Client: The site on my target, a SKP1-like protein from red algae, has a cysteine amid a largely hydrophobic helical surface. What suits it in an 81-residue minibinder?

Target: MADVPPSQQSNIMLKLKSKDGETFEVEKAVATQINFVKGMLEDVDEVDGMEIPMGEVEASILAKVVEFCKFRHQQELNQTSPDEVDRWEKAFVQVEKPTLFQLILAANFLDVQSLLDLTCKTVADMIKGKTPEQIRAEFDIENDFTPEQLAEVRRDNAWCSDDR

Starting binder: NDEEEEERVKEKAKEQLRRWAEKLAAKSSGSNGGSDPNFIKSLFKAAADKIDEVDEDDVVPYVEAVEDLVQAFPIYFERLQ

Predicted structure:
């Protein structure tokens, strides 16, 4: 009886496929934290085993997105303490800057708001206490701005100084 | 009163970040690839939320750094891809 679902069908699995072809099997409850995935399922009656191409997201980045969503799911189930969540999230974003920005792009494209919030908070923390020159050096921006762009930045900041 | 001035400076900074987010999002949607208005909004929201944690003397440099980063991000994104 191939149509006698075991209790395992309550654990519907989706296949999330990266740009470079790697497939991640993820429980539906975890995967639907990704609004891109949730939207793809809205008009589909049978989703078990469904393969969902994840756009331009590389396997290494998709793996981290899935890792984040699994933690969020476990956090909800176990009511993980705020201190443990904070430690986990801080460790999760201890990555190279290119990886951090790829996570931002992936979270934005896939519409994973909690990941976008965490990564943007991380960027906001990185720039706290740094000068614009330090930020430009850190992100390898070394005066790529046109004089007009620089004038716009300085004009927009004039409210903090009456002489500026 | 110092507490009122600090609050005023921080509230002005939050308002400025919001205005820049709107301005930069409009530029991105109308002129170049690589920038997404939702990302710009999320980044400026995160930065605005952080203002209350920024020392008053650092508020202006912080706002300047955020704007510089947002304008540079499309260029940085192109280098990553």
């Amino acid at each position: 009886m191939a149509d006698v679902p075991p209790s395992q069908q309550s654990n519907i699995m989706l296949k999330l496929k990266s740009k470079d072809g790697e497939t991640f099997e993820v429980e539906k409850a975890v995967a639907t934290q990704i609004n891109f995935v949730k939207g793809m399922l809205e008009d589909v009656d049978e989703v078990d085993g469904m393969e969902i191409p994840m756009g331009e997201v590389e396997a290494s980045i998709l793996a981290k997105v899935v890792e984040f969503c699994k933690f969020r799911h476990q956090q909800e189930l176990n009511q993980t303490s705020p201190d443990e969540v904070d430690r986990w999230e801080k460790a999760f974003v201890q990555v190279e800057k290119p990886t951090l920005f790829q996570l931002i792009l992936a979270a934005n494209f896939l519409d994973v708001q909690s990941l976008l919030d965490l990564t943007c908070k991380t960027v906001a923390d990185m720039i706290k206490g740094k000068t614009p020159e330090q930020i430009r050096a850190e992100f390898d921006i070394e005066n790529d701005f046109t004089p007009e762009q620089l004038a716009e930045v300085r004009r927009d900041n004039a409210w903090c100084s009456d002489d500026r | 009163n110092d507490e009122e001035e600090e609050e005023r400076v921080k509230e002005k900074a939050k308002e400025q970040l919001r205005r820049w987010a709107e301005k930069l999002a409009a530029k991105s949607s109308g002129s170049n690839g690589g920038s997404d208005p939702n990302f710009i909004k999320s980044l400026f929201k995160a930065a605005a939320d952080k203002i209350d944690e920024v020392d008053e003397d650092d508020v202006v440099p912080y706002v300047e750094a955020v704007e510089d980063l947002v304008q540079a991000f499309p260029i940085y994104f192109e280098r990553l891809q």

Consultant: That is the target's Cys120, which the binder's second helix covers while its third runs past the target's Phe101 and Phe139. All structures and binding outcomes here are computed, not measured. Each round is compared with the parent sequence, the best design so far.

Client: Is the S42T version a better binder?

Consultant: Yes, far better by prediction. In the second helix, Thr42 keeps serine's contacts with the target's Leu116 and Cys120, reaches Asp117 and hydrogen-bonds to Gln113. Its extra methyl probably improves the fit while preserving a hydroxyl. The mutation joins the parent sequence.

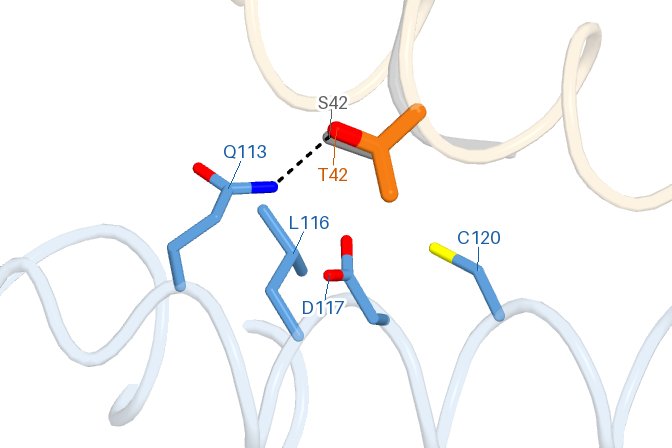
S42T beside Gln113, Leu116, Asp117 and Cys120, with the old side chain gray, the new orange and target residues blue. The close-ups each come from a single predicted structure, whose polar contacts are dashed; the discussion ignores those that don't recur across predictions.

Client: Do D36R and F77H together improve binding?

Consultant: No, predicted binding is worse. The binder's loop residue 36 loses its hydrogen bond to the target's Asn108, and third-helix His77 keeps Leu105 but loses Phe101. The binder also shifts, and either mutation could be responsible.

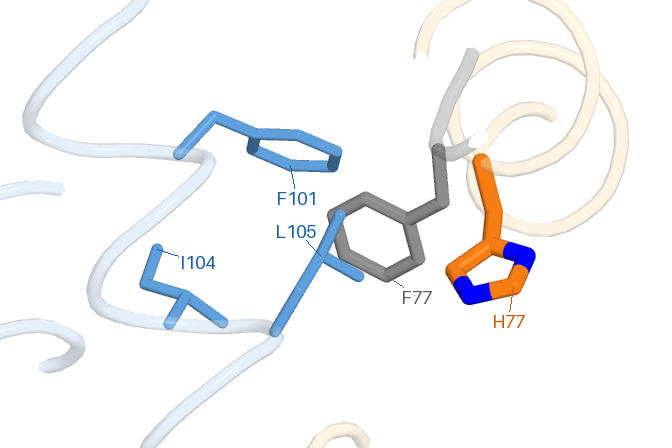
F77H with the target's Phe101, Ile104 and Leu105.

Client: Does L80M strengthen binding?

Consultant: No, it weakens in the model. Near the third helix's end, methionine keeps leucine's contacts with the target's Pro98 and Phe101 and adds Gln102, but the binder's Gln81 leaves Leu105. A longer reach need not mean a better fit.

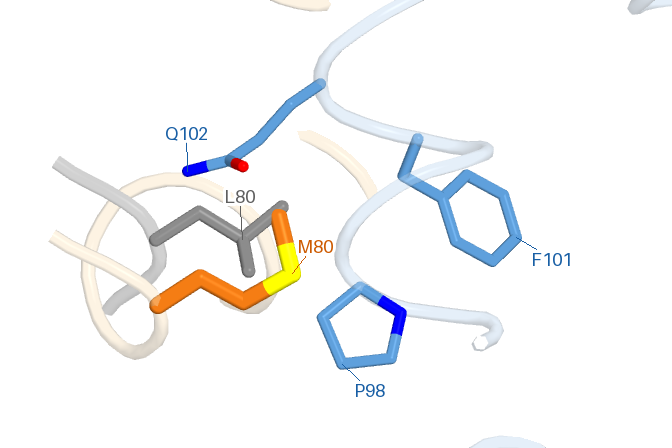
L80M with the target's Pro98, Phe101 and Gln102.

Client: Do T42K and L69A push affinity up or down?

Consultant: Down, by prediction. Lys42 keeps threonine's contacts and adds a salt bridge to the target's Asp117. In the third helix, Ala69 retains the target's Ile127 but loses Ile135 and Phe139. Lost hydrophobic packing may outweigh the charge pair, though the effects aren't separated.

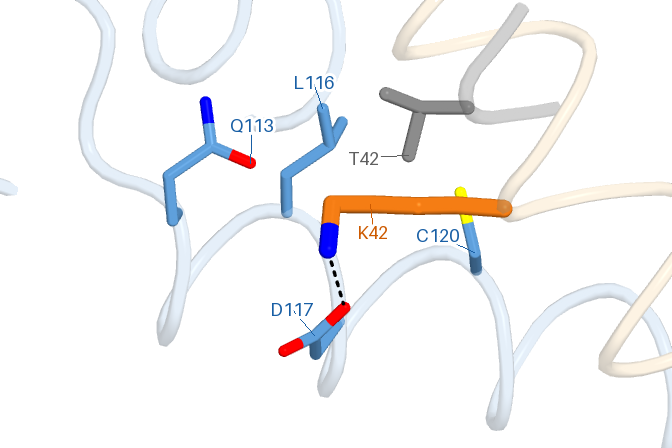
T42K with the target's Gln113, Leu116, Asp117 and Cys120.

Client: How does the variant with K23H and F77I bind?

Consultant: More weakly than the parent sequence, the model suggests. The first helix loses Lys23's salt bridge to the target's Glu152, and Ile77 touches Leu105 but not Phe101. Both replacements for Phe77 lose that aromatic partner, but neither comes alone.

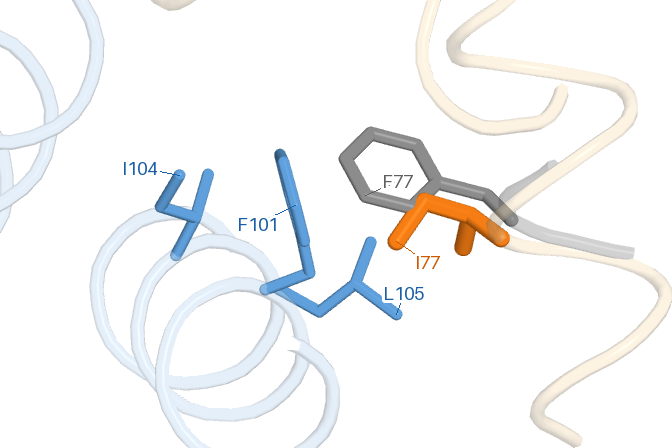
F77I with the target's Phe101, Ile104 and Leu105.

Client: Would you expect L43F to destabilise the complex?

Consultant: No, I'd expect it to be stabilised. This second-helix leucine rests against the target's Cys120 and Val123, and phenylalanine extends to Ile127 too, plausibly filling hydrophobic space. The binder's Trp20 and Leu24 also meet the target's Trp159. Phe43 is carried forward.

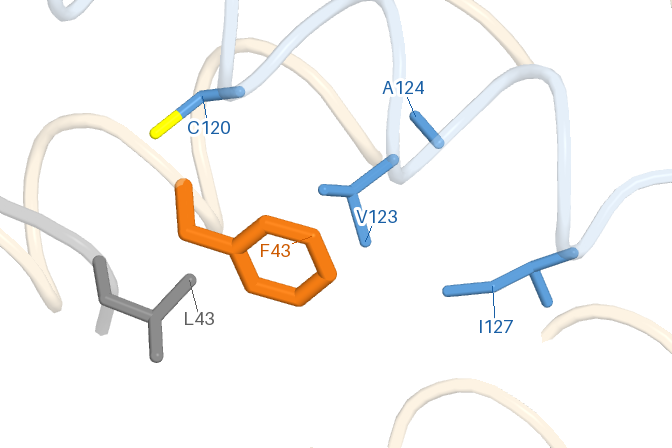
L43F with the target's Cys120, Val123, Ala124 and Ile127.

Client: Do Q71P and Y76R make a better binder?

Consultant: No, a poorer one is predicted. In the third helix, Pro71 gives up the target's Asn157. Arg76 still touches Phe101 but trades packing against Phe139 for a hydrogen bond to its backbone and a salt bridge to Asp144. The binder shifts, perhaps partly because proline strains helices.

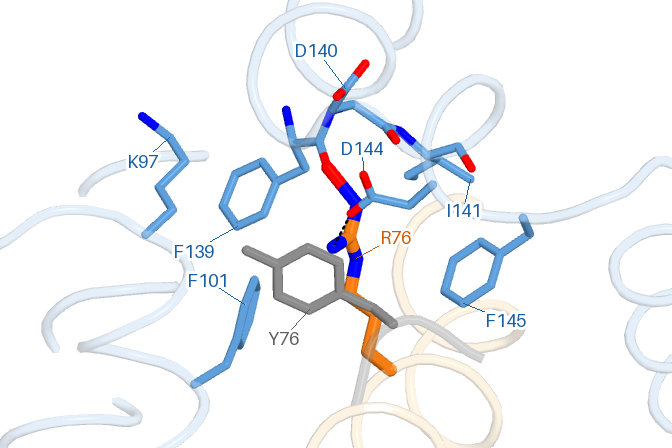
Y76R with target residues including Phe101, Phe139 and Asp144.

Client: Does F39M with F43L improve binding?

Consultant: No, computed binding is far worse. In the second helix, Met39 keeps the target's Ile104 but swaps Cys120 for Asn108, while Leu43 loses Ile127. Undoing the helpful Phe43 probably contributes, leaving methionine's share uncertain.

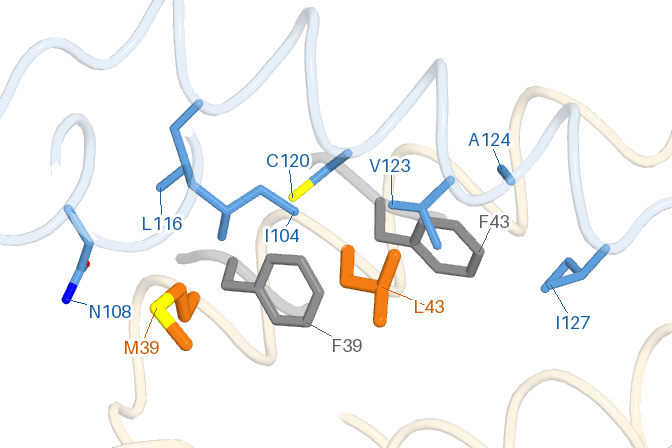
F39M and F43L with target residues including Ile104, Asn108, Cys120 and Ile127.

Client: Does T42L strengthen binding?

Consultant: No, it becomes far weaker in the prediction. Of threonine's target partners, leucine retains only Leu116, and the binder's residues 38 and 42 both lose their hydrogen bonds to Gln113. This partly polar spot seems ill suited to a bulkier, purely hydrophobic group.

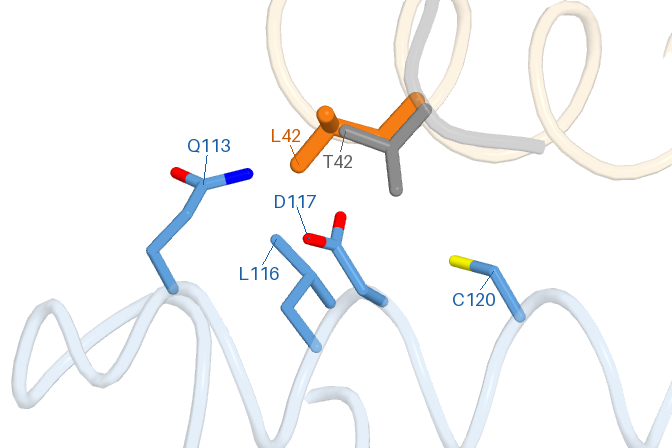
T42L with the target's Gln113, Leu116, Asp117 and Cys120.

Client: Which way does V66M move affinity?

Consultant: Sharply down, in the model. Either side chain touches the target's Ile127 from the third helix, but with methionine the binder shifts, its Phe43 losing Ile127 and its Leu69 losing Ile135. The longer chain may crowd a space that fits valine.

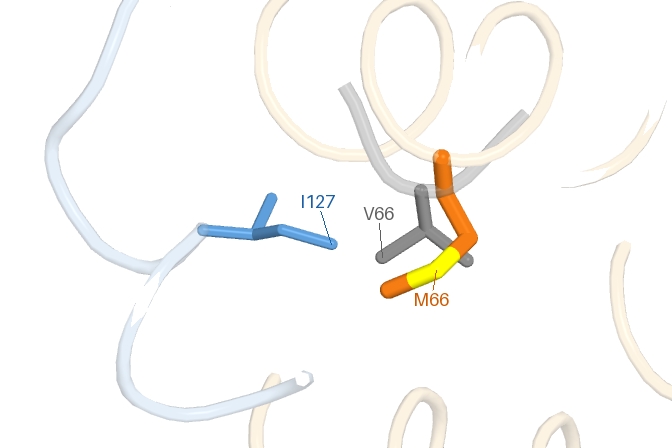
V66M with the target's Ile127.

Client: How does the F39L variant compare?

Consultant: It is predicted to bind about as the parent sequence does. Leucine keeps the target's Ile104 and exchanges Cys120 for Asn108, so the ring appears dispensable here. Without a gain, Phe39 stays.

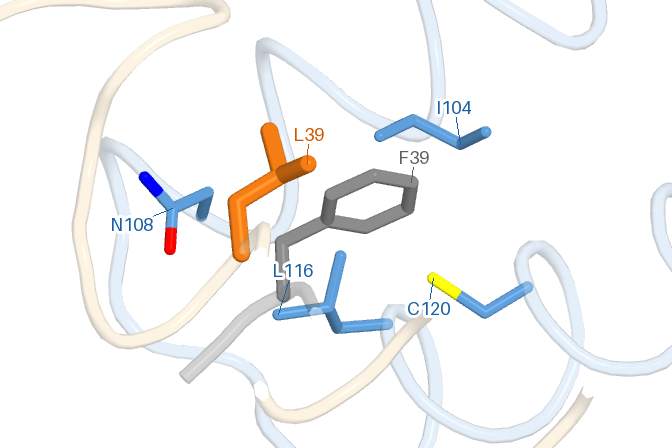
F39L with the target's Ile104, Asn108, Leu116 and Cys120.

Client: Would Q16N destabilise the complex?

Consultant: No, predicted stability is about the same. Neither amide at this first-helix position holds a lasting target contact, so shortening it probably matters little. Gln16 remains.

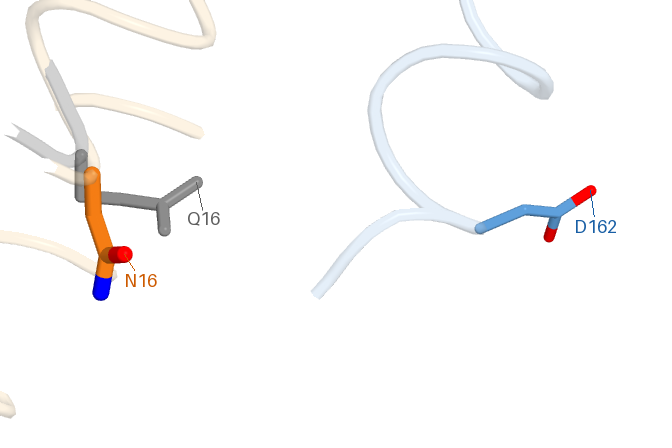
Q16N with the target's Asp162.

Client: Is Y76R alone a better binder?

Consultant: No, it is modelled as poorer. Arginine hydrogen-bonds to the backbone of the target's Phe139 but loses tyrosine's packing on Phe101 and Phe139, and the binder shifts even without the proline. Those target rings seem to prefer an aromatic neighbour.

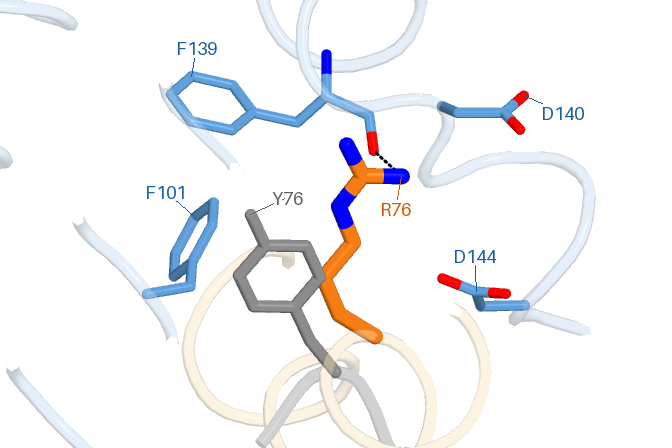
Y76R with the target's Phe101, Phe139, Asp140 and Asp144, the old binder overlaid on the new pose.

Client: Do K12A and E67K improve binding?

Consultant: Yes, predicted binding goes up. First-helix position 12 has no lasting target contact before or after, and third-helix position 67 loses its contact with the target's Cys160. The contacts don't explain the gain, and neither mutation can be credited alone. Both enter the parent sequence.

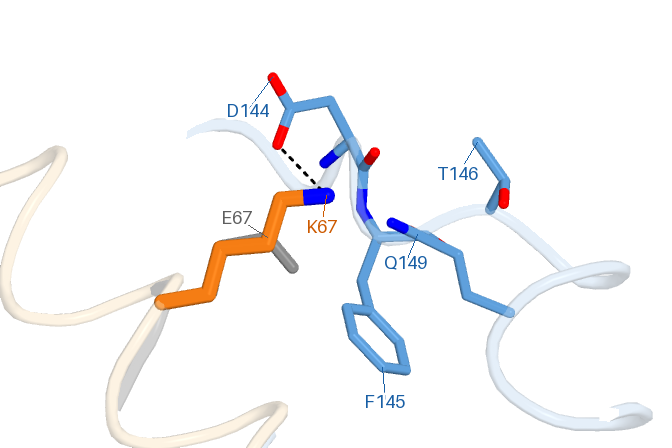
E67K with the target's Asp144, Phe145, Thr146 and Gln149, the old binder overlaid on the new pose.

Client: Does R8W strengthen binding?

Consultant: No, it stays about level in the model. Neither arginine nor tryptophan engages the target from this first-helix position, so the large ring presumably has nothing to offer. Arg8 stays.

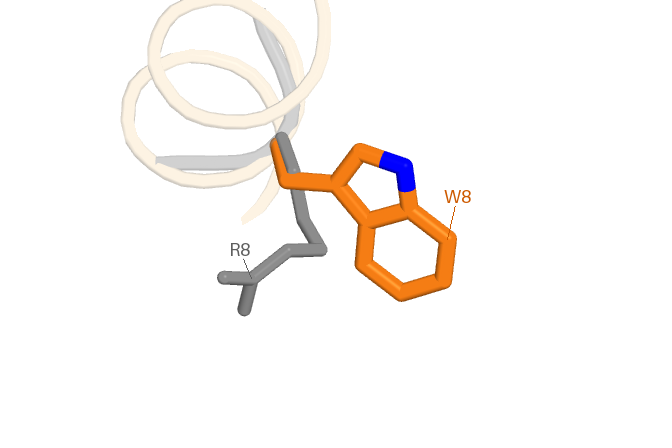
R8W, the old binder overlaid on the new pose, with no target residue near enough to draw.

Client: Does L69G send affinity up or down?

Consultant: Far down, by prediction. Leucine's contacts with the target's Ile127 and Phe139 vanish, the binder shifts, and its Val66 also leaves Ile127. Glycine probably leaves a hydrophobic gap and may loosen the helix.

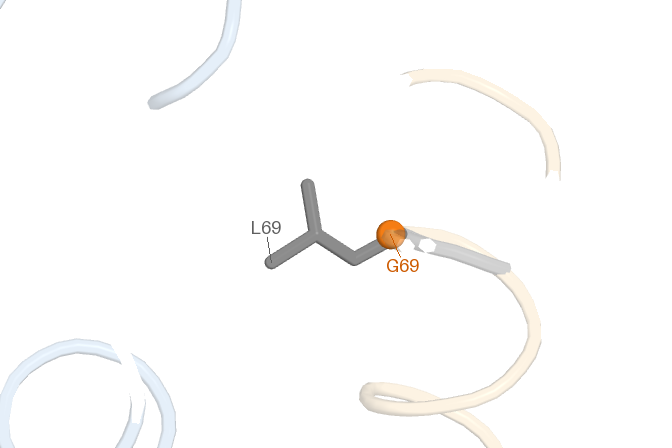
L69G, the old binder overlaid on the new pose, with no target residue near enough to draw.

Client: How does the T42S variant bind?

Consultant: More weakly than the parent sequence, as modelled. Serine keeps the hydrogen bond to the target's Gln113 and touches Leu116, but loses Asp117 and Cys120. That suggests threonine's methyl matters alongside its hydroxyl.

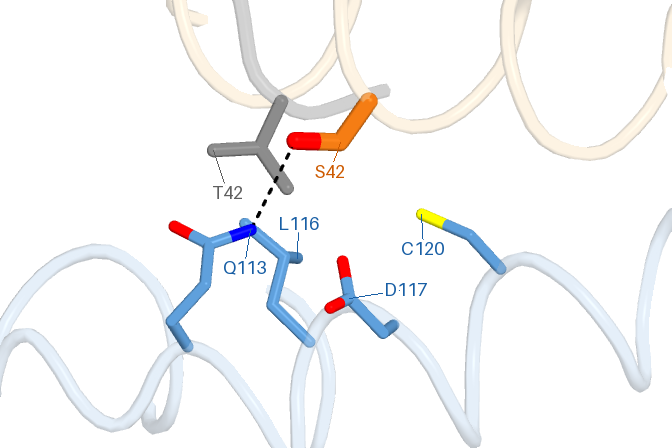
T42S with the target's Gln113, Leu116, Asp117 and Cys120.

Client: Which design comes out best?

Consultant: The one carrying K12A, S42T, L43F and E67K, predicted to bind far better than the start, with a confidently modelled interface.

Final binder: NDEEEEERVKEAAKEQLRRWAEKLAAKSSGSNGGSDPNFIKTFFKAAADKIDEVDEDDVVPYVEAVKDLVQAFPIYFERLQ

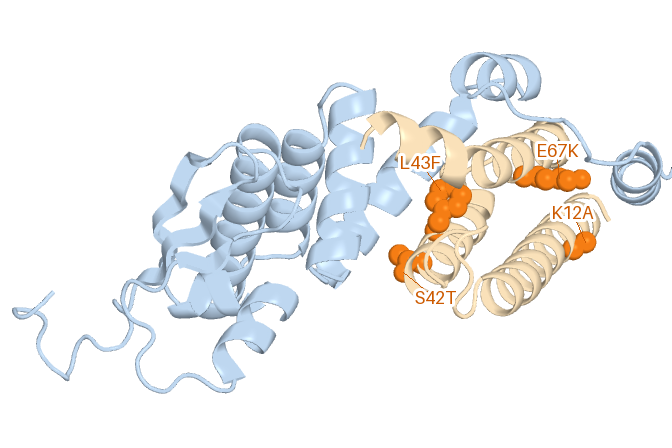
The final complex, target pale blue and binder pale orange, with side chains that differ from the start as orange spheres.

Client: What does this target want from a binder?

Consultant: The predictions favor well-fitted hydrophobic packing with polar contacts at its edge. On the binder's second helix, that means threonine at 42, combining a hydrogen bond to the target's Gln113 with packing on Cys120, and phenylalanine at 43, against Cys120 and Val123. Position 39 accepts phenylalanine or leucine.

On the third helix, they favor compact Val66 and Leu69 against the target's Ile127, aromatic Tyr76 against Phe101 and Phe139, Leu80 beside Phe101 and, less certainly, Phe77. The binder's Lys50, Glu53 and Asp68 form salt bridges with the target's Asp125, Lys128 and Arg136, though their value is untested. Ala12 and Lys67 are favored as a pair, for unclear reasons.

The models argue against leucine or serine at 42, methionine at 66 or 80, stripping the side chain from 69, and trading the ring at 76 for arginine.